# Shaping a minibinder against a CarD-like domain

A protein surface that mixes greasy side chains, charged lysines and exposed backbone poses a problem of chemical matching. Covering nonpolar groups is usually favorable, but every polar group taken out of water needs a new partner. Here a 65-residue minibinder faces such a surface on a bacterial CarD-like/TRCF RNAP-interacting domain-containing protein. The structures are computed rather than measured, so read every effect on binding as a prediction.

Target sequence: MFHIGEKIIYPAHGIGIIDRIEEKIMIGRKESFYIIKIVENGATIMTPMDNADKVGLRGIASKKDVNKVLKIIRKVVPINLNENWNRRQKGYFNKIKTGSLFEIAEVYRDLCLLETEKGLSFGERKMLENARNLIICEIAEAKGIKLEKAERLVKKSLN

Starting binder: DDIRIRADYDERPDTTIVTVRFEADDEAESERYIDAGFELADRLLEELGHGGHYTVIFENLPLLR

Each round makes substitutions in the current lead, and they carry forward only if the variant becomes the new lead. Residues belong to the binder unless marked as the target's.

## The helix and the neighboring strands

What does T15N+I34Q+E46R do, given that T15 grazes target N51, while helix residues I34 and E46 rest against target T44 and I27, respectively?

Predicted binding is stronger, and this variant becomes the current lead. N15 lightly touches target N51 and V55, Q34 only brushes target R20 and T44, and R46 stays against target I27. Elsewhere, D14 gains contact with target K54. These small shifts do not single out a cause.

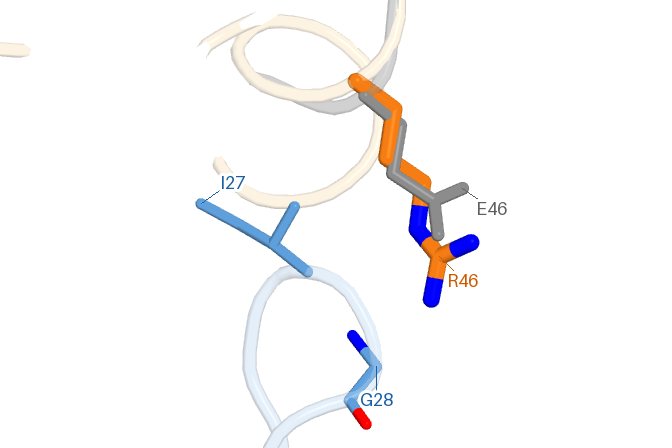
E46R is shown near target I27 and G28, with the old side chain in gray, the new one in orange and target residues in blue. Dashes in these pictures mark polar contacts in a single prediction; a bond that most other predictions lack is treated as absent in the text.

R12 sits near the like charge of target K97, D14 touches target K54, and L45 covers target M26 and I27. How does R12L+D14E+L45V fare?

Predicted affinity is much lower. The charge repulsion disappears and E14 forms a salt bridge with target K54, but V45 loses target M26, and H53 and Y54 lose their hydrogen bonds to target N51. Valine may fill the nonpolar patch less well than leucine, though its effect is not isolated.

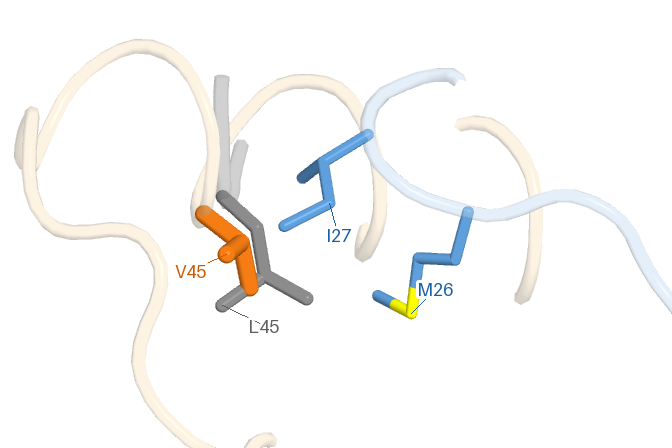
L45V is shown with target M26 and I27.

What follows from D14E+G51D+F58T, where D14 meets target K54, loop residue G51 skims target R29, and F58 in the third strand lies against target T44 and M46?

The modelled interaction gets far weaker. T58 keeps the backbone pairing with target T44 and adds a hydrogen bond there, but the ring's packing is gone. E14 and D51 make only glancing contacts. Lost nonpolar cover at position 58 is a likely cause.

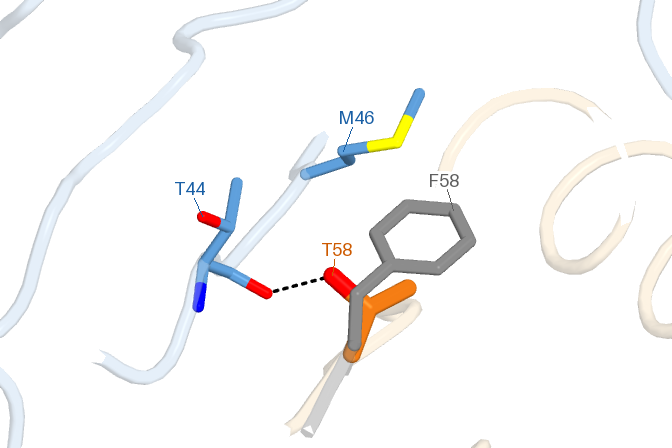
F58T is shown with target T44 and M46.

D14 touches target K54, while helix residue D35 and loop residue G51 just reach target K24 and R29, respectively. What happens with D14E+D35M+G51K?

Predicted binding is essentially unchanged, so the current lead stays. E14 forms a salt bridge with target K54, the backbones of K51 and G52 hydrogen-bond to target R29, and M35 finds no lasting partner. The new polar contacts may do little more than replace interactions with water.

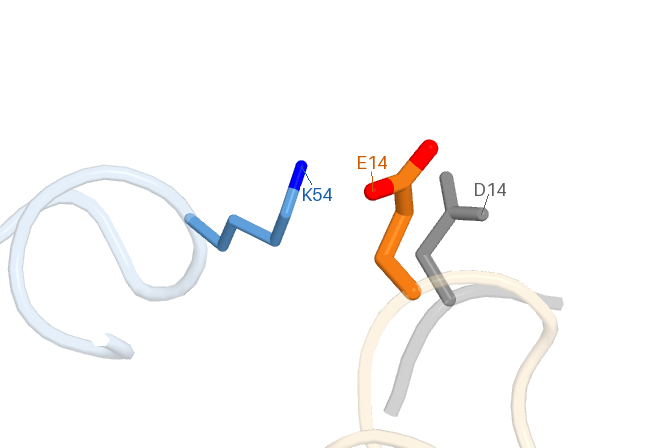
D14E is shown with target K54.

How does E27D+Y54L+F58S play out, when E27 grazes target K37, Y54 in the third strand spreads over target M26, I27, F33 and P48, and F58 covers target T44 and M46?

Predicted binding is much weaker. D27 loses its contact, L54 reaches only target M26, and S58 retains just the backbone pairing with target T44. Removing both rings probably leaves too much nonpolar surface uncovered.

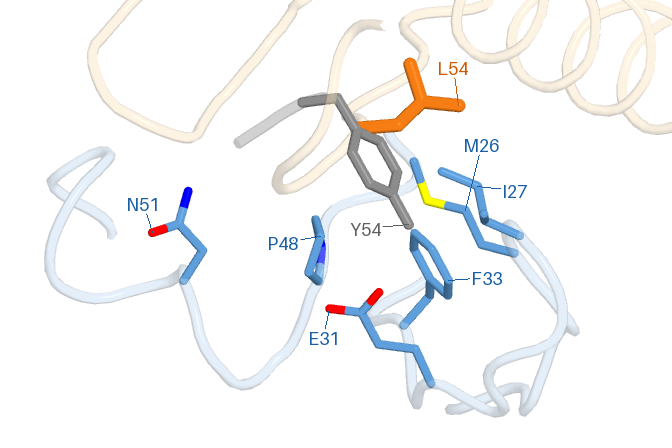
Y54L is shown with target M26, I27, E31, F33, P48 and N51.

## Around target M26 and M46

From the helix, F38 nestles among target K24, I25, M26, F33 and M46. What does adding a hydroxyl through F38Y do?

This substitution is expected to hurt. Y38 hydrogen-bonds to the backbone of target I25 but no longer packs against target I25 or F33. Accommodating the hydroxyl probably shifts the ring out of its snug, largely nonpolar seat.

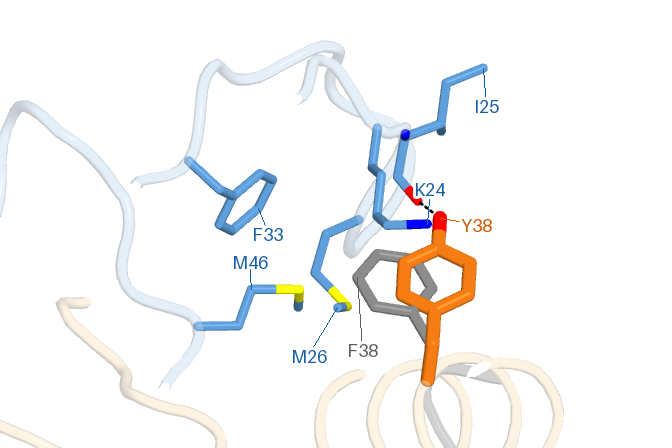
F38Y is shown among target K24, I25, M26, F33 and M46.

D14 touches target K54, N15 brushes target N51 and V55, and helix residue D42 lies against target M26 while hydrogen-bonding to the backbone of target I27. What comes of D14S+N15A+D42I?

Predicted binding is reduced. S14 and A15 make no lasting contacts, and I42 keeps target M26 but cannot form the hydrogen bond. Together these losses appear to outweigh gains elsewhere, including a salt bridge from D10 to target K97.

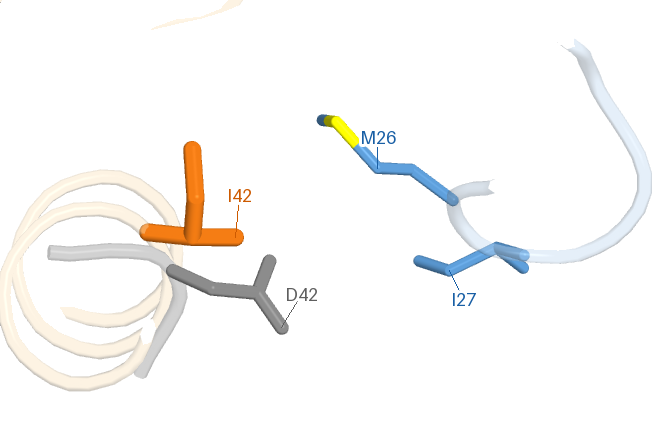
D42I is shown with target M26 and I27.

What about E27Q+L45F+V56N, where E27 just reaches target K37, L45 covers target M26 and I27, and V56 pairs its backbone with that of target M46?

Predicted affinity is far lower. The binder cannot be placed reliably on the target, so its new contacts are unknown. A bulky ring at 45 could crowd the interface, and asparagine favors strands less than valine does, but both explanations are conjecture.

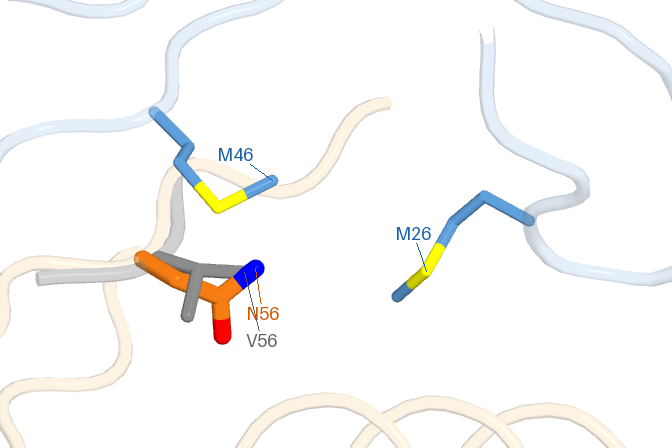
V56N is shown with target M26 and M46.

F58 pairs with the backbone of target T44 and presses its ring against target T44 and M46. How does F58L alone compare?

Predicted binding is about the same, and the current lead keeps F58. L58 preserves both the pairing and the packing, which suggests that this position needs nonpolar bulk more than an aromatic ring.

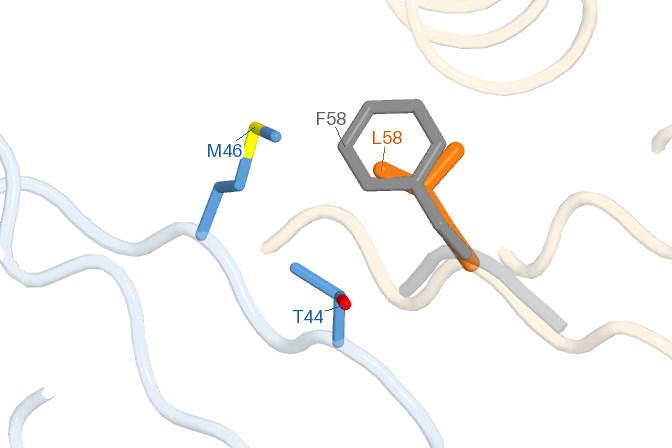
F58L is shown with target T44 and M46.

The small helix residue A41 makes only slight contact with target M26. What is the effect of A41W?

The modelled interaction gets much weaker. Despite its size, W41 still only skims target M26, while F38 loses target I25 and Y54 loses target I27. Tryptophan probably disturbs its neighbors without adding useful packing of its own.

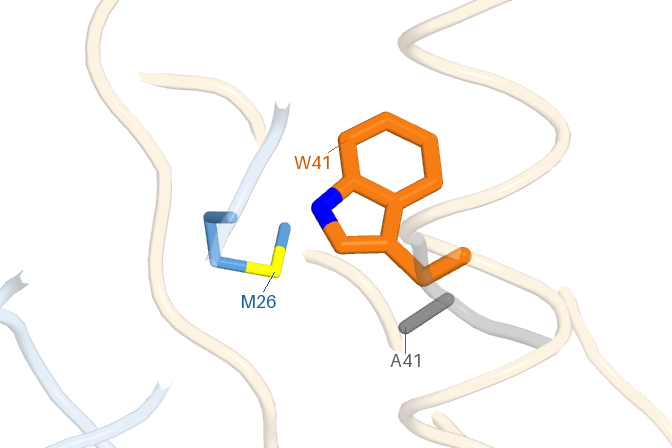
A41W is shown with target M26.

What does D42V do by itself, given that D42 touches target M26 and hydrogen-bonds to the backbone of target I27?

It is expected to hurt a great deal. V42 stays against target M26, but the hydrogen bond is gone and L45 loses target M26 and I27. Isoleucine also gave up this bond, so aspartate plausibly anchors the helix to the target's loop.

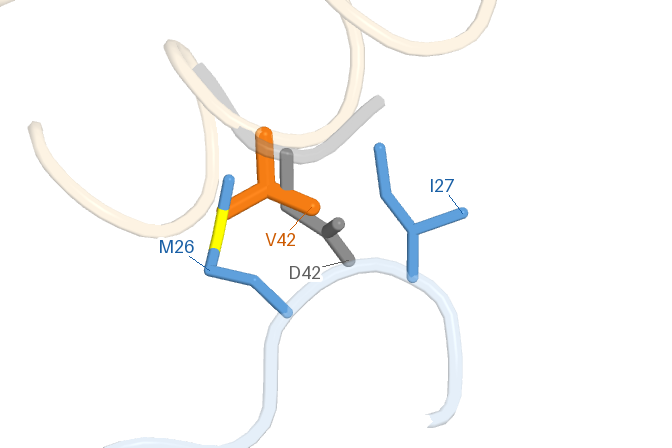
D42V is shown with target M26 and I27.

## The paired strand and its flanks

L45 covers target M26 and I27, F58 lies against target T44 and M46, and E59 grazes target A43. Where does L45Y+F58Y+E59P leave the design?

Predicted binding is greatly reduced, and no dependable arrangement of the complex emerges. Proline may distort the third strand, and the tyrosines may bring hydroxyls onto nonpolar surfaces. Their separate effects cannot be told apart.

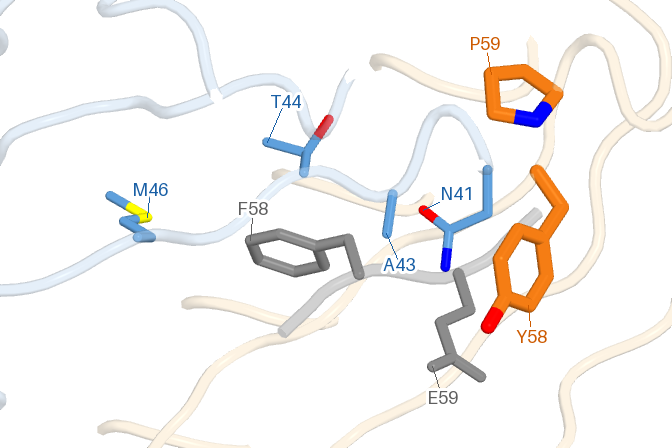
F58Y+E59P is overlaid on the earlier design's pose, with target N41, A43, T44 and M46.

Loop residue H53 hydrogen-bonds to target N51 and touches target K54, Y54 spans target M26, I27, F33 and P48, and F58 covers target T44 and M46. What results from H53L+Y54R+F58L?

Predicted binding is far weaker. L53 rests against target P48 and N51, R54 keeps only target M26 and I27, and neither hydrogen-bonds to target N51. L58 preserves the old contacts and was neutral alone, so the changes at 53 and 54 are the likelier cause.

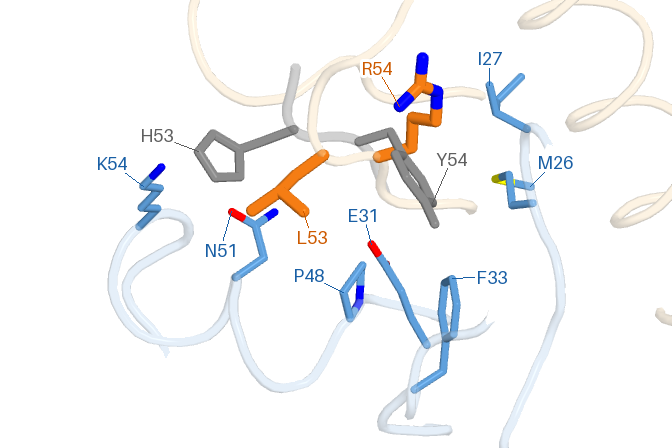
H53L+Y54R is shown with target M26, I27, F33, P48, N51 and K54.

In the second strand, N15 lightly touches target N51 and V55. How does N15F fare?

Predicted affinity is higher, and the variant becomes the current lead. F15 settles against target V55, and T55 gains a hydrogen bond to the backbone of target M46. R12 no longer sits near target K97, while D14 loses target K54. The ring probably helps by covering nonpolar surface that asparagine hardly reached.

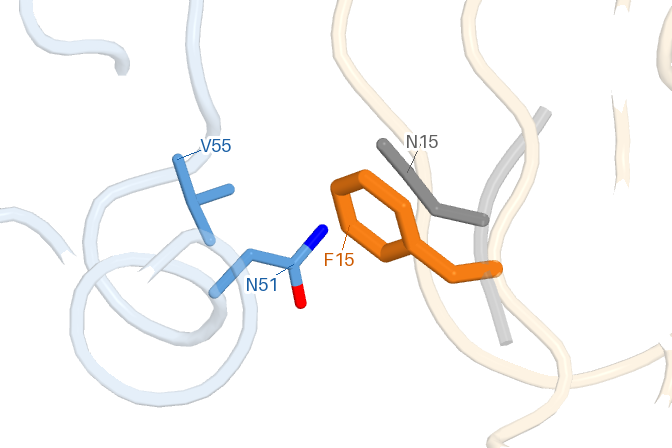
N15F is shown with target N51 and V55.

What happens with L45V+H53F+I57V, where L45 covers target M26 and I27, H53 hydrogen-bonds to target N51 and touches target K54, and I57 meets target I45?

The modelled interaction gets much weaker. Both valines keep their predecessors' partners, but F53 retains only target K54, and a salt bridge between E27 and target K37 is lost. Missing polar contacts and thinner packing may both contribute.

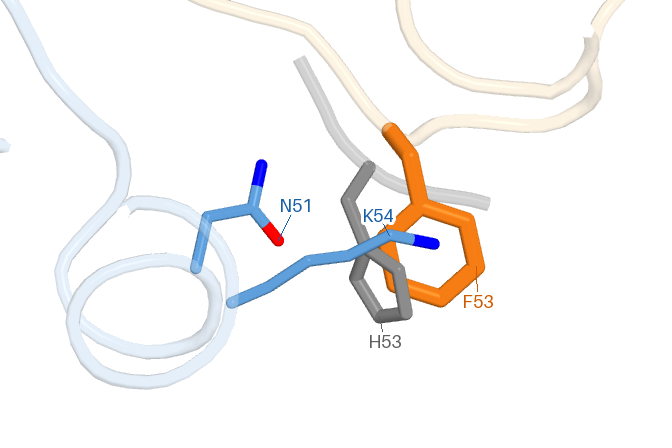
H53F is shown with target N51 and K54.

## The loops, helix and strands together

R6 in the first strand and loop residues D26 and H50 have no lasting contact with the target. What does R6T+D26S+H50V do?

Predicted binding is improved, making this the current lead. T6 and S26 remain out of contact, and V50 only brushes target I27. The backbones of P13 and G52 gain hydrogen bonds to target K54 and N51, respectively, while those from H53 to target N51 and from Y54 to target E31 disappear. The contacts do not clearly explain the gain, which may be indirect.

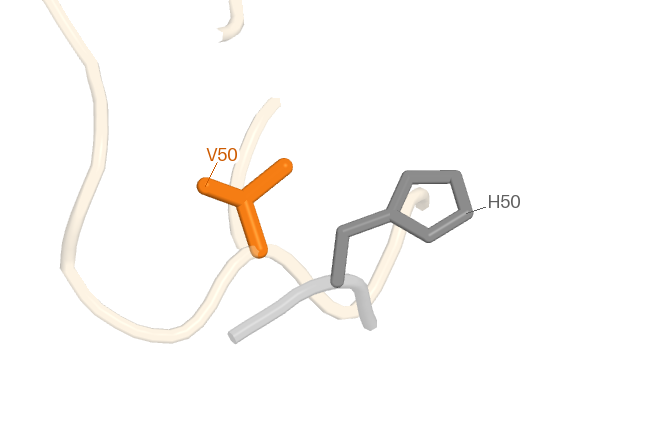
H50V is shown with no target residue close enough to be drawn.

F15 now lies against target N51, K54 and V55, V56 pairs with the backbone of target M46, and L64 grazes target N41. How does F15N+V56I+L64M compare?

Predicted binding is weaker. N15 only skims target N51 and V55, I56 keeps the backbone pairing, and M64 has no lasting partner. P13 also loses target K54, and D10 loses its salt bridge with target K97. Since N15F helped on its own, reversing it is the likeliest cause.

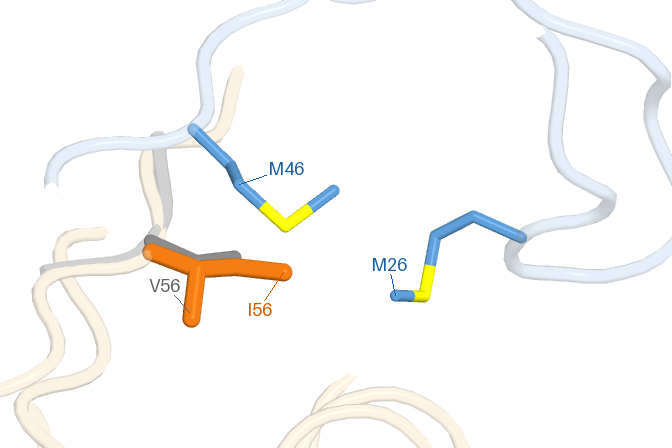
V56I is shown with target M26 and M46.

What comes of E27R+A41D+F58Q, when E27 forms a salt bridge with target K37, A41 just reaches target M26, and F58 covers target T44 and M46?

Predicted affinity is much lower, and the binder's placement is too uncertain to read contacts from. R27 could repel target K37, D41 could bury a charge beside target M26, and Q58 would put a polar group at a nonpolar position.

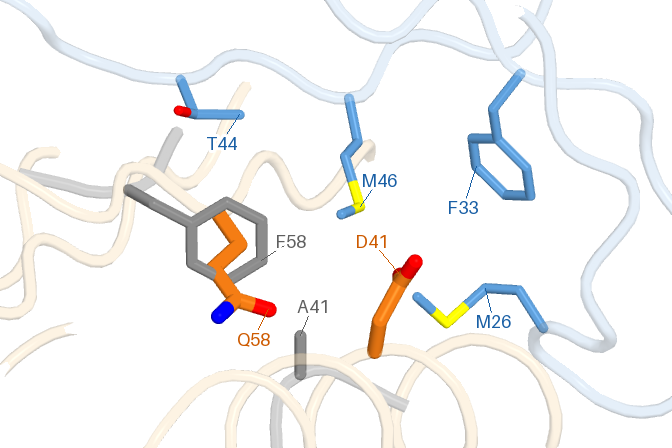
A41D+F58Q is overlaid on the earlier design's pose, with target M26, F33, T44 and M46.

## The whole interface

The best design overall carries R6T+T15F+D26S+I34Q+E46R+H50V relative to the start. Its predicted binding is far stronger, and its interface is modelled with confidence.

Final binder: DDIRITADYDERPDFTIVTVRFEADSEAESERYQDAGFELADRLLRELGVGGHYTVIFENLPLLR

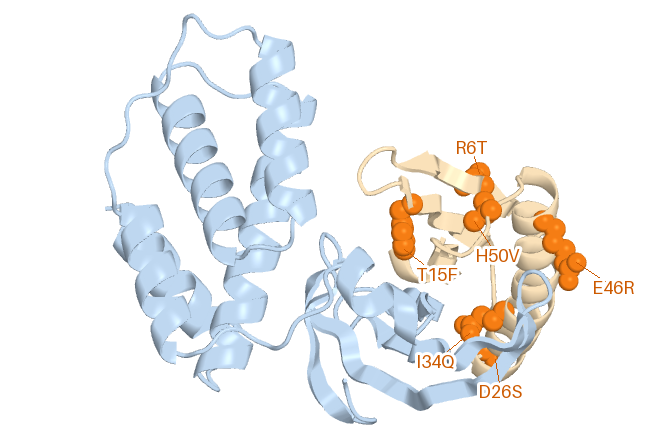
The final complex is shown with the target in pale blue, the binder in pale orange and side chains that differ from the start as orange spheres.

The predictions favor a binder strand that pairs with the backbone of target M46 and T44 through positions 56 and 58, surrounded by well-fitted nonpolar side chains. Position 58 takes phenylalanine or leucine, and Y54 spreads its ring over target M26, F33 and P48. On the helix, they favor phenylalanine at 38, a small residue at 41, aspartate at 42 to hydrogen-bond to the backbone of target I27, and probably leucine at 45.

At the rim, they favor phenylalanine at 15 against target V55. H53 hydrogen-bonds to target K54, and D10 and E27 form salt bridges with target K97 and K37, though no round isolates their value.

The predictions argue against polar residues at 58, a hydroxyl on the ring at 38, great bulk at 41, nonpolar replacements at 42 and probably removal of the ring at 54. An extra hydrogen bond or salt bridge is not expected to make up for lost packing around target M26 and M46.